# Reading the interface between a minibinder and an integrase domain

The starting design is a 77-residue minibinder with three helices, set against a bacterial integrase DNA-binding domain-containing protein. Its first and third helices make most of the contacts.

Target sequence: MSLTDIACKNAKCADGRAYQRFADSGGLYLEVTATGSKLWRWKYSVNVKEKRLAVGVYPEVTLAQARRARDDAPLVLKGCTDQN

Starting design: SFAASLIYIAELLDTAKTKKEYLAALNMLDNFITAFKKANGKSKKGKRVVKILKRFLKVHKSAFEERKKGGDFEPEQ

Computed backbone of the complex, before any changes:
């Protein structure tokens, strides 16, 4: 299920959890911590190992900006690989 | 390699718990961008990568300031 701007604004970590994750698409998700911080992360794989990229902090980084970062990240990884 | 170094820096940014750890990762990213630009910054593809990386650095610097204000970092040693 993809996120909306309203869902990002209203996202909360349930009581008793250290964090709660709210998925968008393509590996992007919003992680809400117990203190209320909302962190954008992008899940990707390198040699079958799953890794996470910290993308920024909501609301300074909007949903649209986080999606752009998700789409740009593979280009950066490829560019760094191709350029030695 | 550049790819391996960037992945390592990204992991440091993702896992940093203290202000010192986060700032060290930001400094490493800044140094990475400088080195990448020096080596690859004249090509069209390299310029695009540098632009994206600089935006990424700017976003994380702003995130650092917001997380400091929110009290999100663990105490230093």
């Amino acid at each position: 299920m993809s996120l909306t701007d309203i869902a990002c604004k209203n996202a909360k970590c349930a009581d008793g959890r250290a964090y709660q994750r709210f998925a968008d698409s393509g590996g992007l998700y919003l992680e809400v911590t117990a203190t209320g911080s909302k962190l954008w992360r992008w899940k990707y794989s390198v040699n079958v190992k799953e890794k996470r990229l910290a993308v920024g902090v909501y609301p300074e980084v909007t949903l649209a900006q986080a999606r752009r970062a998700r789409d740009d990240a593979p280009l950066v990884l490829k560019g760094c690989t191709d350029q030695n | 390699s550049f790819a391996a170094s960037l992945i390592y820096i990204a992991e440091l940014l993702d896992t940093a718990k203290t202000k010192k750890e986060y700032l060290a990762a930001l400094n490493m990213l800044d140094n990475f961008i400088t080195a990448f630009k020096k080596a690859n910054g004249k090509s069209k593809k390299g310029k695009r990568v540098v632009k994206i990386l600089k935006r990424f650095l700017k976003v994380h610097k702003s995130a650092f300031e917001e997380r400091k204000k929110g009290g999100d970092f663990e105490p230093e040693q």

The first helix stretches from target Cys80 to target Arg41, the second also leans on Cys80, and the third runs from target Val76 toward target Glu60. All structures and binding effects here are inferred by computation, not observed in experiments.

Every mutation is made in the binder. Each design is built from and compared with the template, meaning the best design so far.

## Tyrosine in place of Ile7, tryptophan in place of Asp14, phenylalanine in place of Ala63

Ile7 rests on target Val46, Lys51 and Leu77, Asp14 pairs with target Arg41, and Ala63 meets target Val57. What do three aromatic side chains do here?

The design is predicted to bind far more weakly. It has no reliable pose, so crowding and a lost salt bridge are only possible explanations.

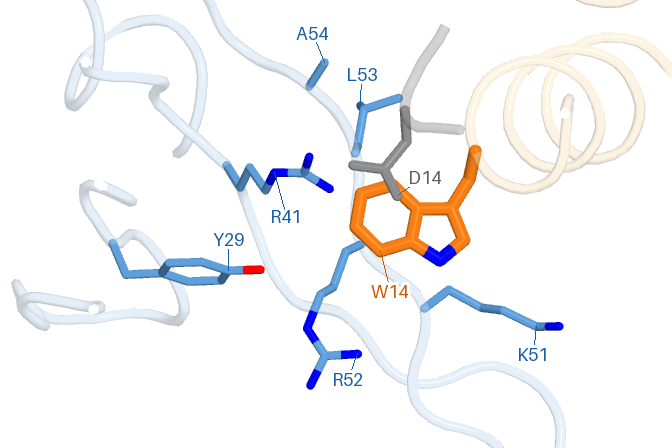
Tryptophan (orange) in place of Asp14 (gray), with target residues in blue, including Arg41 and Ala54. The close-ups each come from a single predicted structure, whose polar contacts are dashed; the text counts only contacts that most of the models share.

## Isoleucine in place of Phe32

Phe32, on the second helix, lies against target Cys80. Can a smaller hydrophobic residue do the same job?

The mutation is expected to reduce affinity. Ile32 makes no lasting target contact, probably because it lacks the ring's reach.

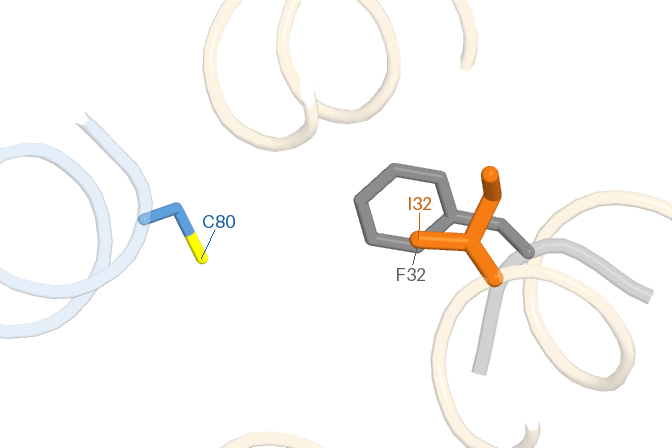
Isoleucine in place of Phe32, with target Cys80.

## Tryptophan in place of Glu11

Glu11, on the first helix, forms a salt bridge with target Lys51. What comes of trading its charge for a large ring?

The modelled interaction gets weaker. Tryptophan cannot keep the bridge, but the pose is too uncertain to establish that as the cause.

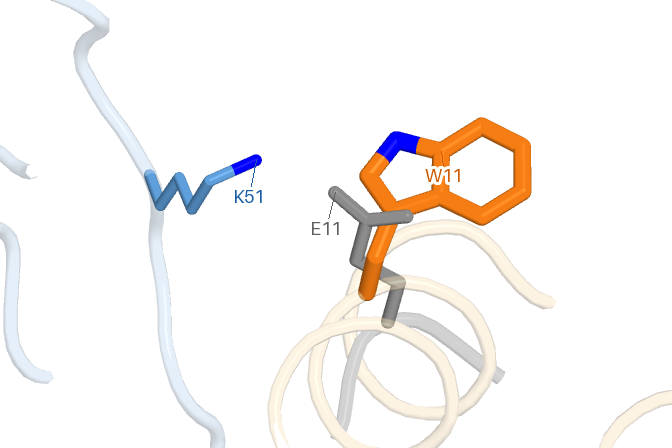
Tryptophan in place of Glu11, with target Lys51.

## Leucine in place of Asn40

Asn40, on the second helix, has no consistent partner on the target. Does changing it matter?

This design is predicted to bind more tightly and becomes the template. Leu40 only grazes target Gly79 and Asp82, so contacts hardly explain the gain. Leucine's greater preference for helices may contribute.

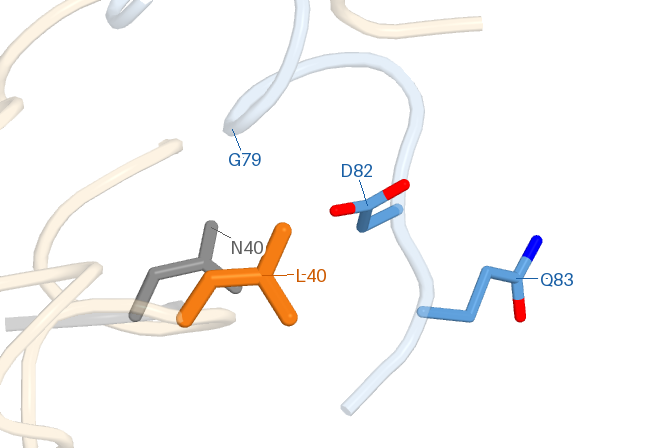
Leucine in place of Asn40, with target Gly79, Asp82 and Gln83.

## Phenylalanine in place of Leu6

Leu6, on the first helix, just brushes target Val76, Leu77 and Cys80. How does a larger side chain fare?

It is expected to enhance affinity, and Phe6 joins the template. The ring settles against target Leu53, Val76 and Leu77, apparently covering a hydrophobic patch that leucine scarcely reaches.

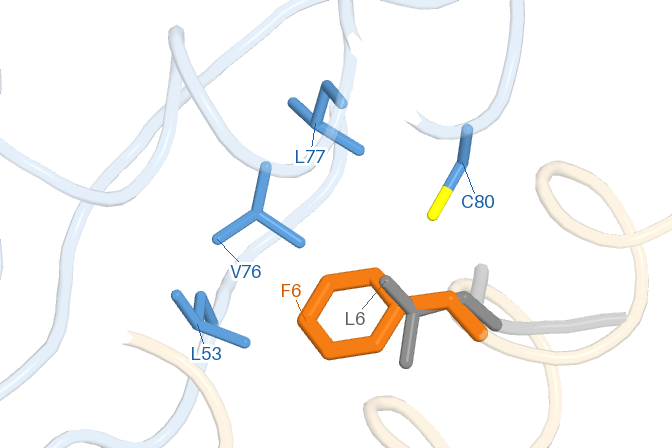
Phenylalanine in place of Leu6, with target Leu53, Val76, Leu77 and Cys80.

## Asparagine in place of Phe32

Phe32 still leans on target Cys80. What if it becomes small and polar?

The mutation is predicted to be very damaging. Asn32 loses that contact, and binder Val49 leaves target Val76. As with isoleucine, reach seems to be lacking, and an amide may also support the binder's own packing poorly.

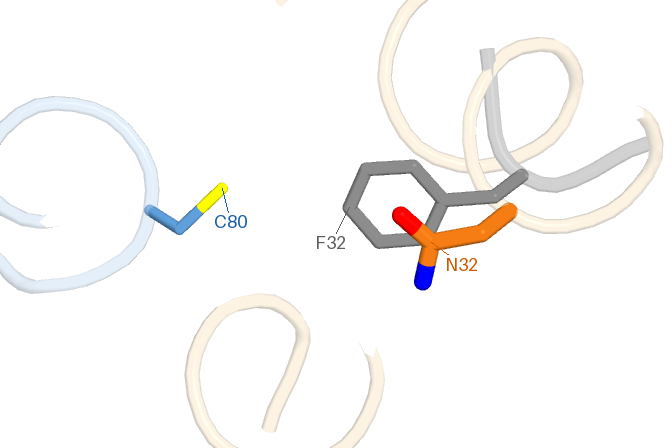
Asparagine in place of Phe32, with target Cys80.

## Valine in place of Asp14, tyrosine in place of Phe36, methionine in place of Lys45

Asp14 bridges to target Arg41, Phe36 covers target Gly79 and Cys80, and Lys45, on the third helix, sits near target Lys78. What follows from removing two charges and adding a hydroxyl?

The modelled interaction gets much stronger, and all three mutations enter the template. Val14 nestles against target Ala54, Gly56 and Val57, while binder Glu11 takes over the pairing with Arg41. Tyr36 keeps the ring's contacts and adds a hydrogen bond to the backbone of target Gly79. Met45 lies along target Leu75, Lys78 and Gly79, replacing a likely repulsion with nonpolar contact. Each could help, but their contributions cannot be separated.

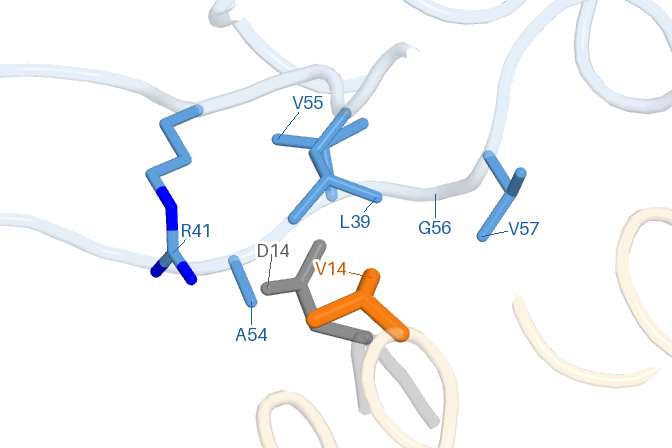
Valine in place of Asp14, with the old binder laid onto the new pose, near target Arg41, Ala54, Gly56 and Val57.

## Arginine in place of Phe56, serine in place of Glu66, methionine in place of Arg67

On the third helix, Phe56 meets target Val55, while Glu66 and Arg67 touch target Glu60. How does the interface take this redistribution of charge?

Predicted affinity falls sharply. Arg56 hydrogen-bonds to the backbone of target Val55, but Ser66 only skims Glu60, Met67 loses contact, and the binder shifts. One new hydrogen bond seems poor compensation for the disturbed packing.

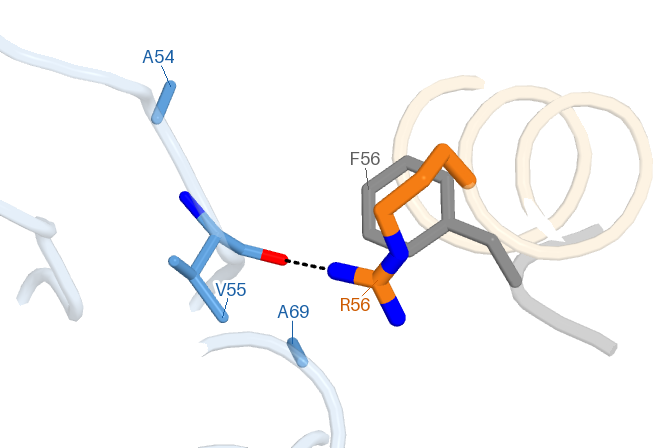
Arginine in place of Phe56, with target Ala54, Val55 and Ala69.

## Leucine in place of Phe2, arginine in place of Tyr36, methionine in place of Leu53

Phe2 and Tyr36 both touch target Cys80, Tyr36 also bonds to target Gly79, and the binder's Leu53 grazes target Val76. Where does the balance fall when all three change?

The design is predicted to bind more weakly. Leu2 contacts target Cys80 and Gln83, and Met53 reaches target Val76, but Arg36 finds no steady partner and binder Ala3 lets go of Cys80. Those losses probably outweigh the gains.

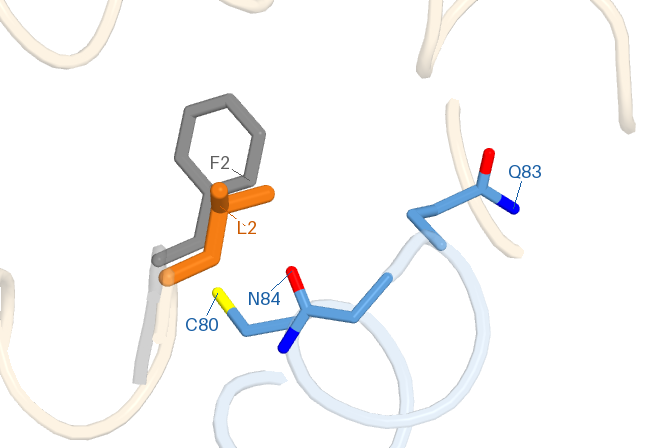
Leucine in place of Phe2, with target Cys80, Gln83 and Asn84.

## Aspartate in place of Glu11, lysine in place of Phe32, isoleucine in place of Val59

Glu11 pairs with target Arg41, Phe32 meets target Cys80, and Val59 touches target Val61 and Gln65. What do two conservative mutations and a new charge add up to?

Together they are expected to reduce affinity. Ile59 keeps valine's partners, but Asp11 loses the bridge and Lys32 makes no stable contact. Given the earlier single mutations at position 32, the missing ring is a reasonable suspect.

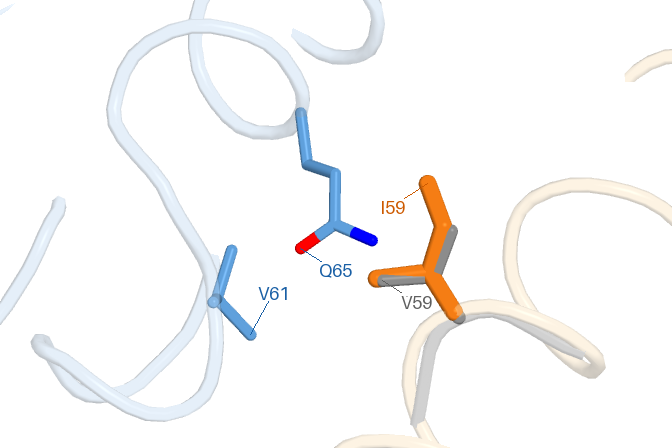
Isoleucine in place of Val59, with target Val61 and Gln65.

## Tryptophan in place of Glu11, on the current template

Glu11 now pairs with target Arg41 instead of Lys51. Does tryptophan behave as it did before?

This time it is predicted to be tolerated, with little change, and the template stays. Trp11 gives up the bridge and merely brushes target Ala54. Perhaps the better-packed interface depends less on this charge: a mutation's effect can change with its surroundings.

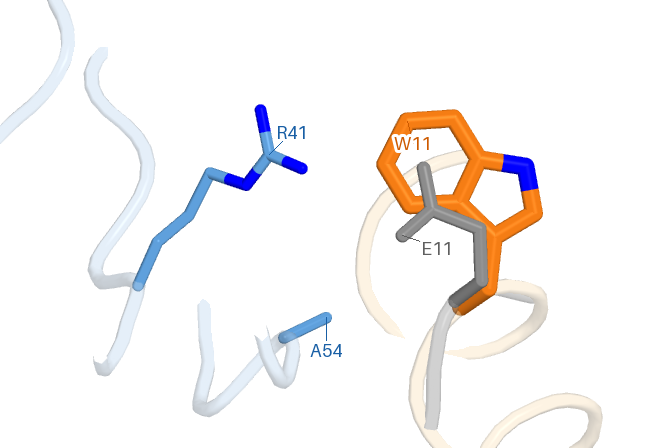
Tryptophan in place of Glu11, with target Arg41 and Ala54.

## Lysine in place of Arg55

Arg55, on the third helix, pairs with target Asp72 but lies close to the positive target Arg68. Does the choice of cation matter?

Predicted affinity is about the same, and the template keeps arginine. Lys55 preserves the salt bridge, suggesting that the charge counts for more than the group carrying it.

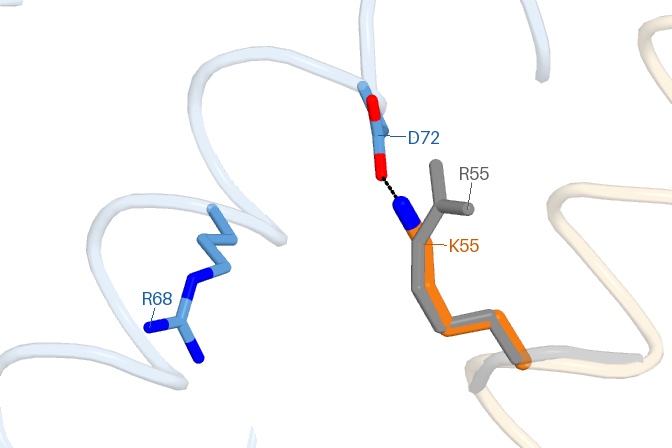
Lysine in place of Arg55, with target Arg68 and Asp72.

## Asparagine in place of Ala63

Ala63, on the third helix, sits against Glu60 in a target loop. What does a polar amide bring here?

The modelled interaction gets much weaker. Asn63 gains a hydrogen bond to the backbone of Glu60, but binder Val59 and Glu66 lose their target contacts. The larger residue may prop this end of the helix away.

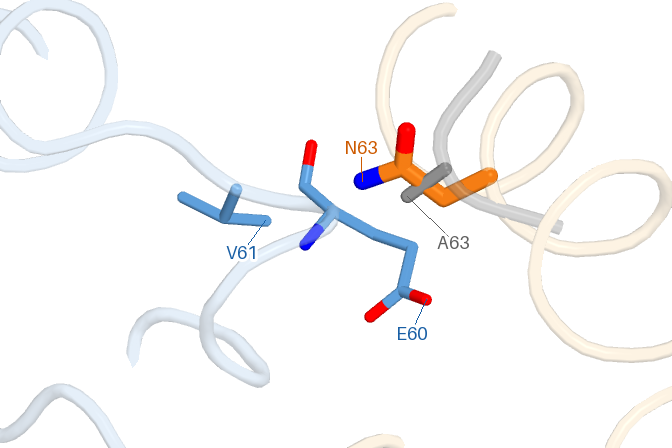
Asparagine in place of Ala63, with target Glu60 and Val61.

## Leucine in place of Phe6

Phe6 now rests on target Leu53 and Val76. With the other mutations present, is leucine enough?

Reverting is predicted to be highly damaging. Leu6 makes only glancing contact with target Val76 and Cys80, and binder Ile52 slips off target Leu75. This supports the idea that the ring fills space leucine leaves empty.

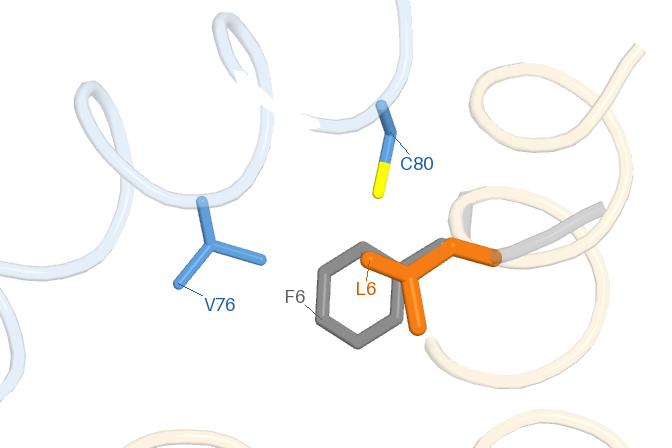
Leucine in place of Phe6, with the old binder laid onto the new pose, near target Val76 and Cys80.

## Leucine in place of Phe6, lysine in place of Glu11, arginine in place of Val14

Phe6 covers target Leu53 and Val76, Glu11 pairs with target Arg41, and Val14 meets target Ala54, Gly56 and Val57. How does a more positive first helix fare?

It is predicted to bind far more weakly, and no dependable pose emerges. Repulsion from target Arg41 is plausible, but Leu6 alone already carries a large predicted cost.

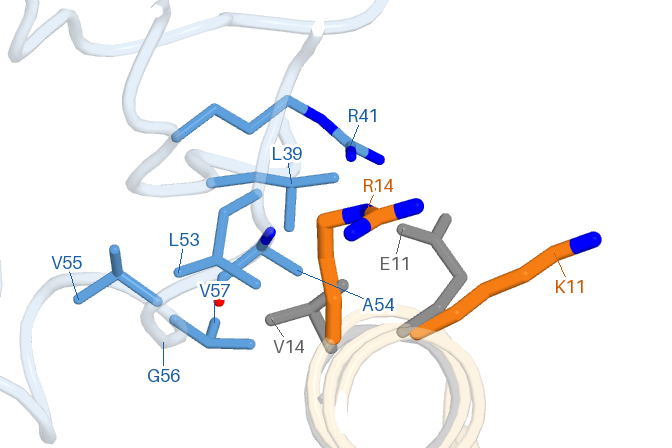
Arginine in place of Val14 and lysine in place of Glu11, laid onto the earlier design's pose, near target Arg41, Ala54 and Val57.

## Threonine in place of Ala10

Ala10, on the first helix, faces Ala54 on a target strand. What happens with a branched side chain?

The modelled interaction is essentially unchanged, so alanine stays. Thr10 touches target Leu53 as well as Ala54. There seems to be room for it, but little to gain.

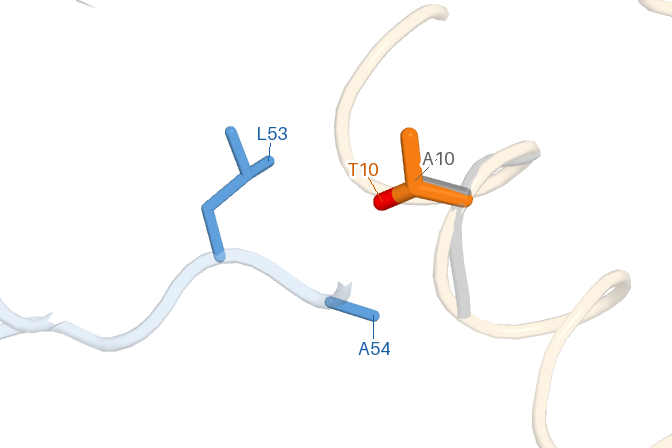
Threonine in place of Ala10, with target Leu53 and Ala54.

## Valine in place of Phe6, phenylalanine in place of Ile7, serine in place of Arg67

Phe6 contacts target Leu53 and Val76, Ile7 target Leu77, and Arg67 target Glu60. Can the ring move one position along?

The combination is expected to reduce affinity greatly. Phe7 reaches target Leu53 and Leu77, but Val6 and Ser67 hardly touch the target, and binder Phe32, Val49 and Glu66 lose contacts. Neighbors point about 100 degrees apart around a helix, so one probably cannot stand in for the other.

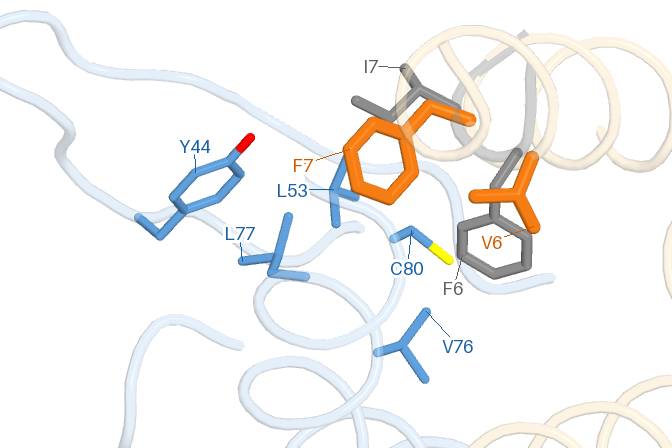
Phenylalanine in place of Ile7 and valine in place of Phe6, with target Leu53, Val76, Leu77 and Cys80.

## Isoleucine in place of Glu11, tryptophan in place of Met45, histidine in place of Val59

Glu11 bridges to target Arg41, Met45 lines target Leu75, Lys78 and Gly79, and Val59 meets target Val61 and Gln65. What do two new rings and one less charge do?

The design is predicted to bind much more weakly, and its placement is uncertain. Since Glu11 can be replaced in this template, bulk at position 45 or 59 may be responsible, though neither is tested alone.

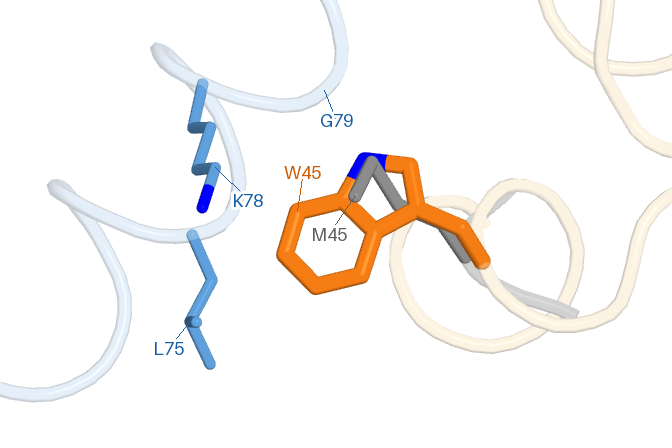
Tryptophan in place of Met45, with target Leu75, Lys78 and Gly79.

## Isoleucine in place of Ala3

Ala3, early in the first helix, touches target Cys80, and their backbones share a hydrogen bond. Does more hydrophobic surface make a difference?

The mutation is predicted to be roughly neutral and is not carried forward. Ile3 contacts target Leu77, Cys80 and Thr81, but binder Ile7 loses Leu77, so one contact may simply replace another.

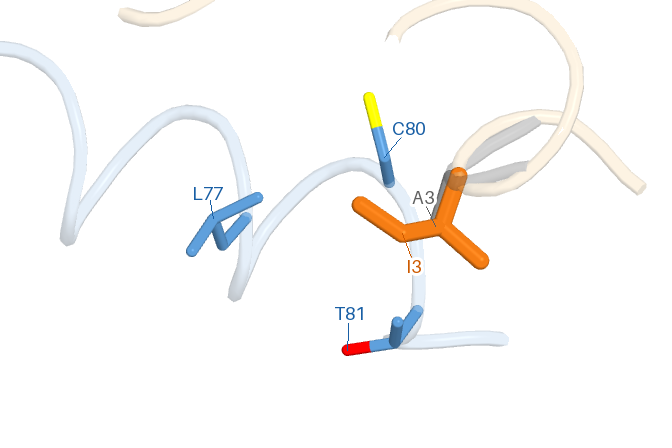
Isoleucine in place of Ala3, with target Leu77, Cys80 and Thr81.

## What this target asks of a binder

The best design overall carries Phe6, Val14, Tyr36, Leu40 and Met45, and is predicted to bind far more tightly than the start, with a confidently modelled interface.

Final design: SFAASFIYIAELLVTAKTKKEYLAALNMLDNFITAYKKALGKSKMGKRVVKILKRFLKVHKSAFEERKKGGDFEPEQ

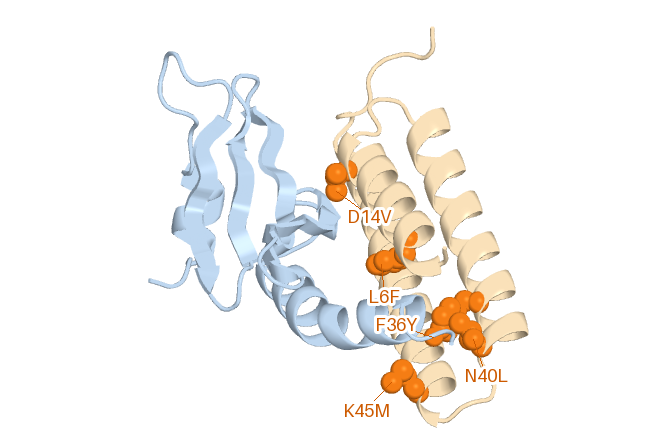
The final complex, with the target pale blue, the binder pale orange and side chains that differ from the start as orange spheres.

The predictions favor hydrophobic coverage of the target helix from Leu75 to Cys80. The clearest evidence is for phenylalanine at binder positions 6 and 32, with Phe2, Ile7, Val49 and Ile52 adding contacts nearby. Leucine is favored at position 40 despite little direct contact. Val14, Tyr36 and Met45 are favored as a group, offering a small nonpolar residue against the target strand, a ring that hydrogen-bonds to target Gly79, and an uncharged, flexible chain beside target Lys78.

Along the binder's third helix, the favored design keeps a positive residue at 55 for target Asp72, a ring at 56, a compact hydrophobic residue at 59 and alanine at 63. Positions 3, 10 and 11 allow some variation in the final setting.

The predictions argue against shrinking the rings at 6 and 32 or putting asparagine at 63. More tentatively, because these mutations come in combinations, they disfavor arginine at 14, 36 or 56 and rings at 45 or 59. A new hydrogen bond is not expected to pay when it comes at the cost of the surrounding packing.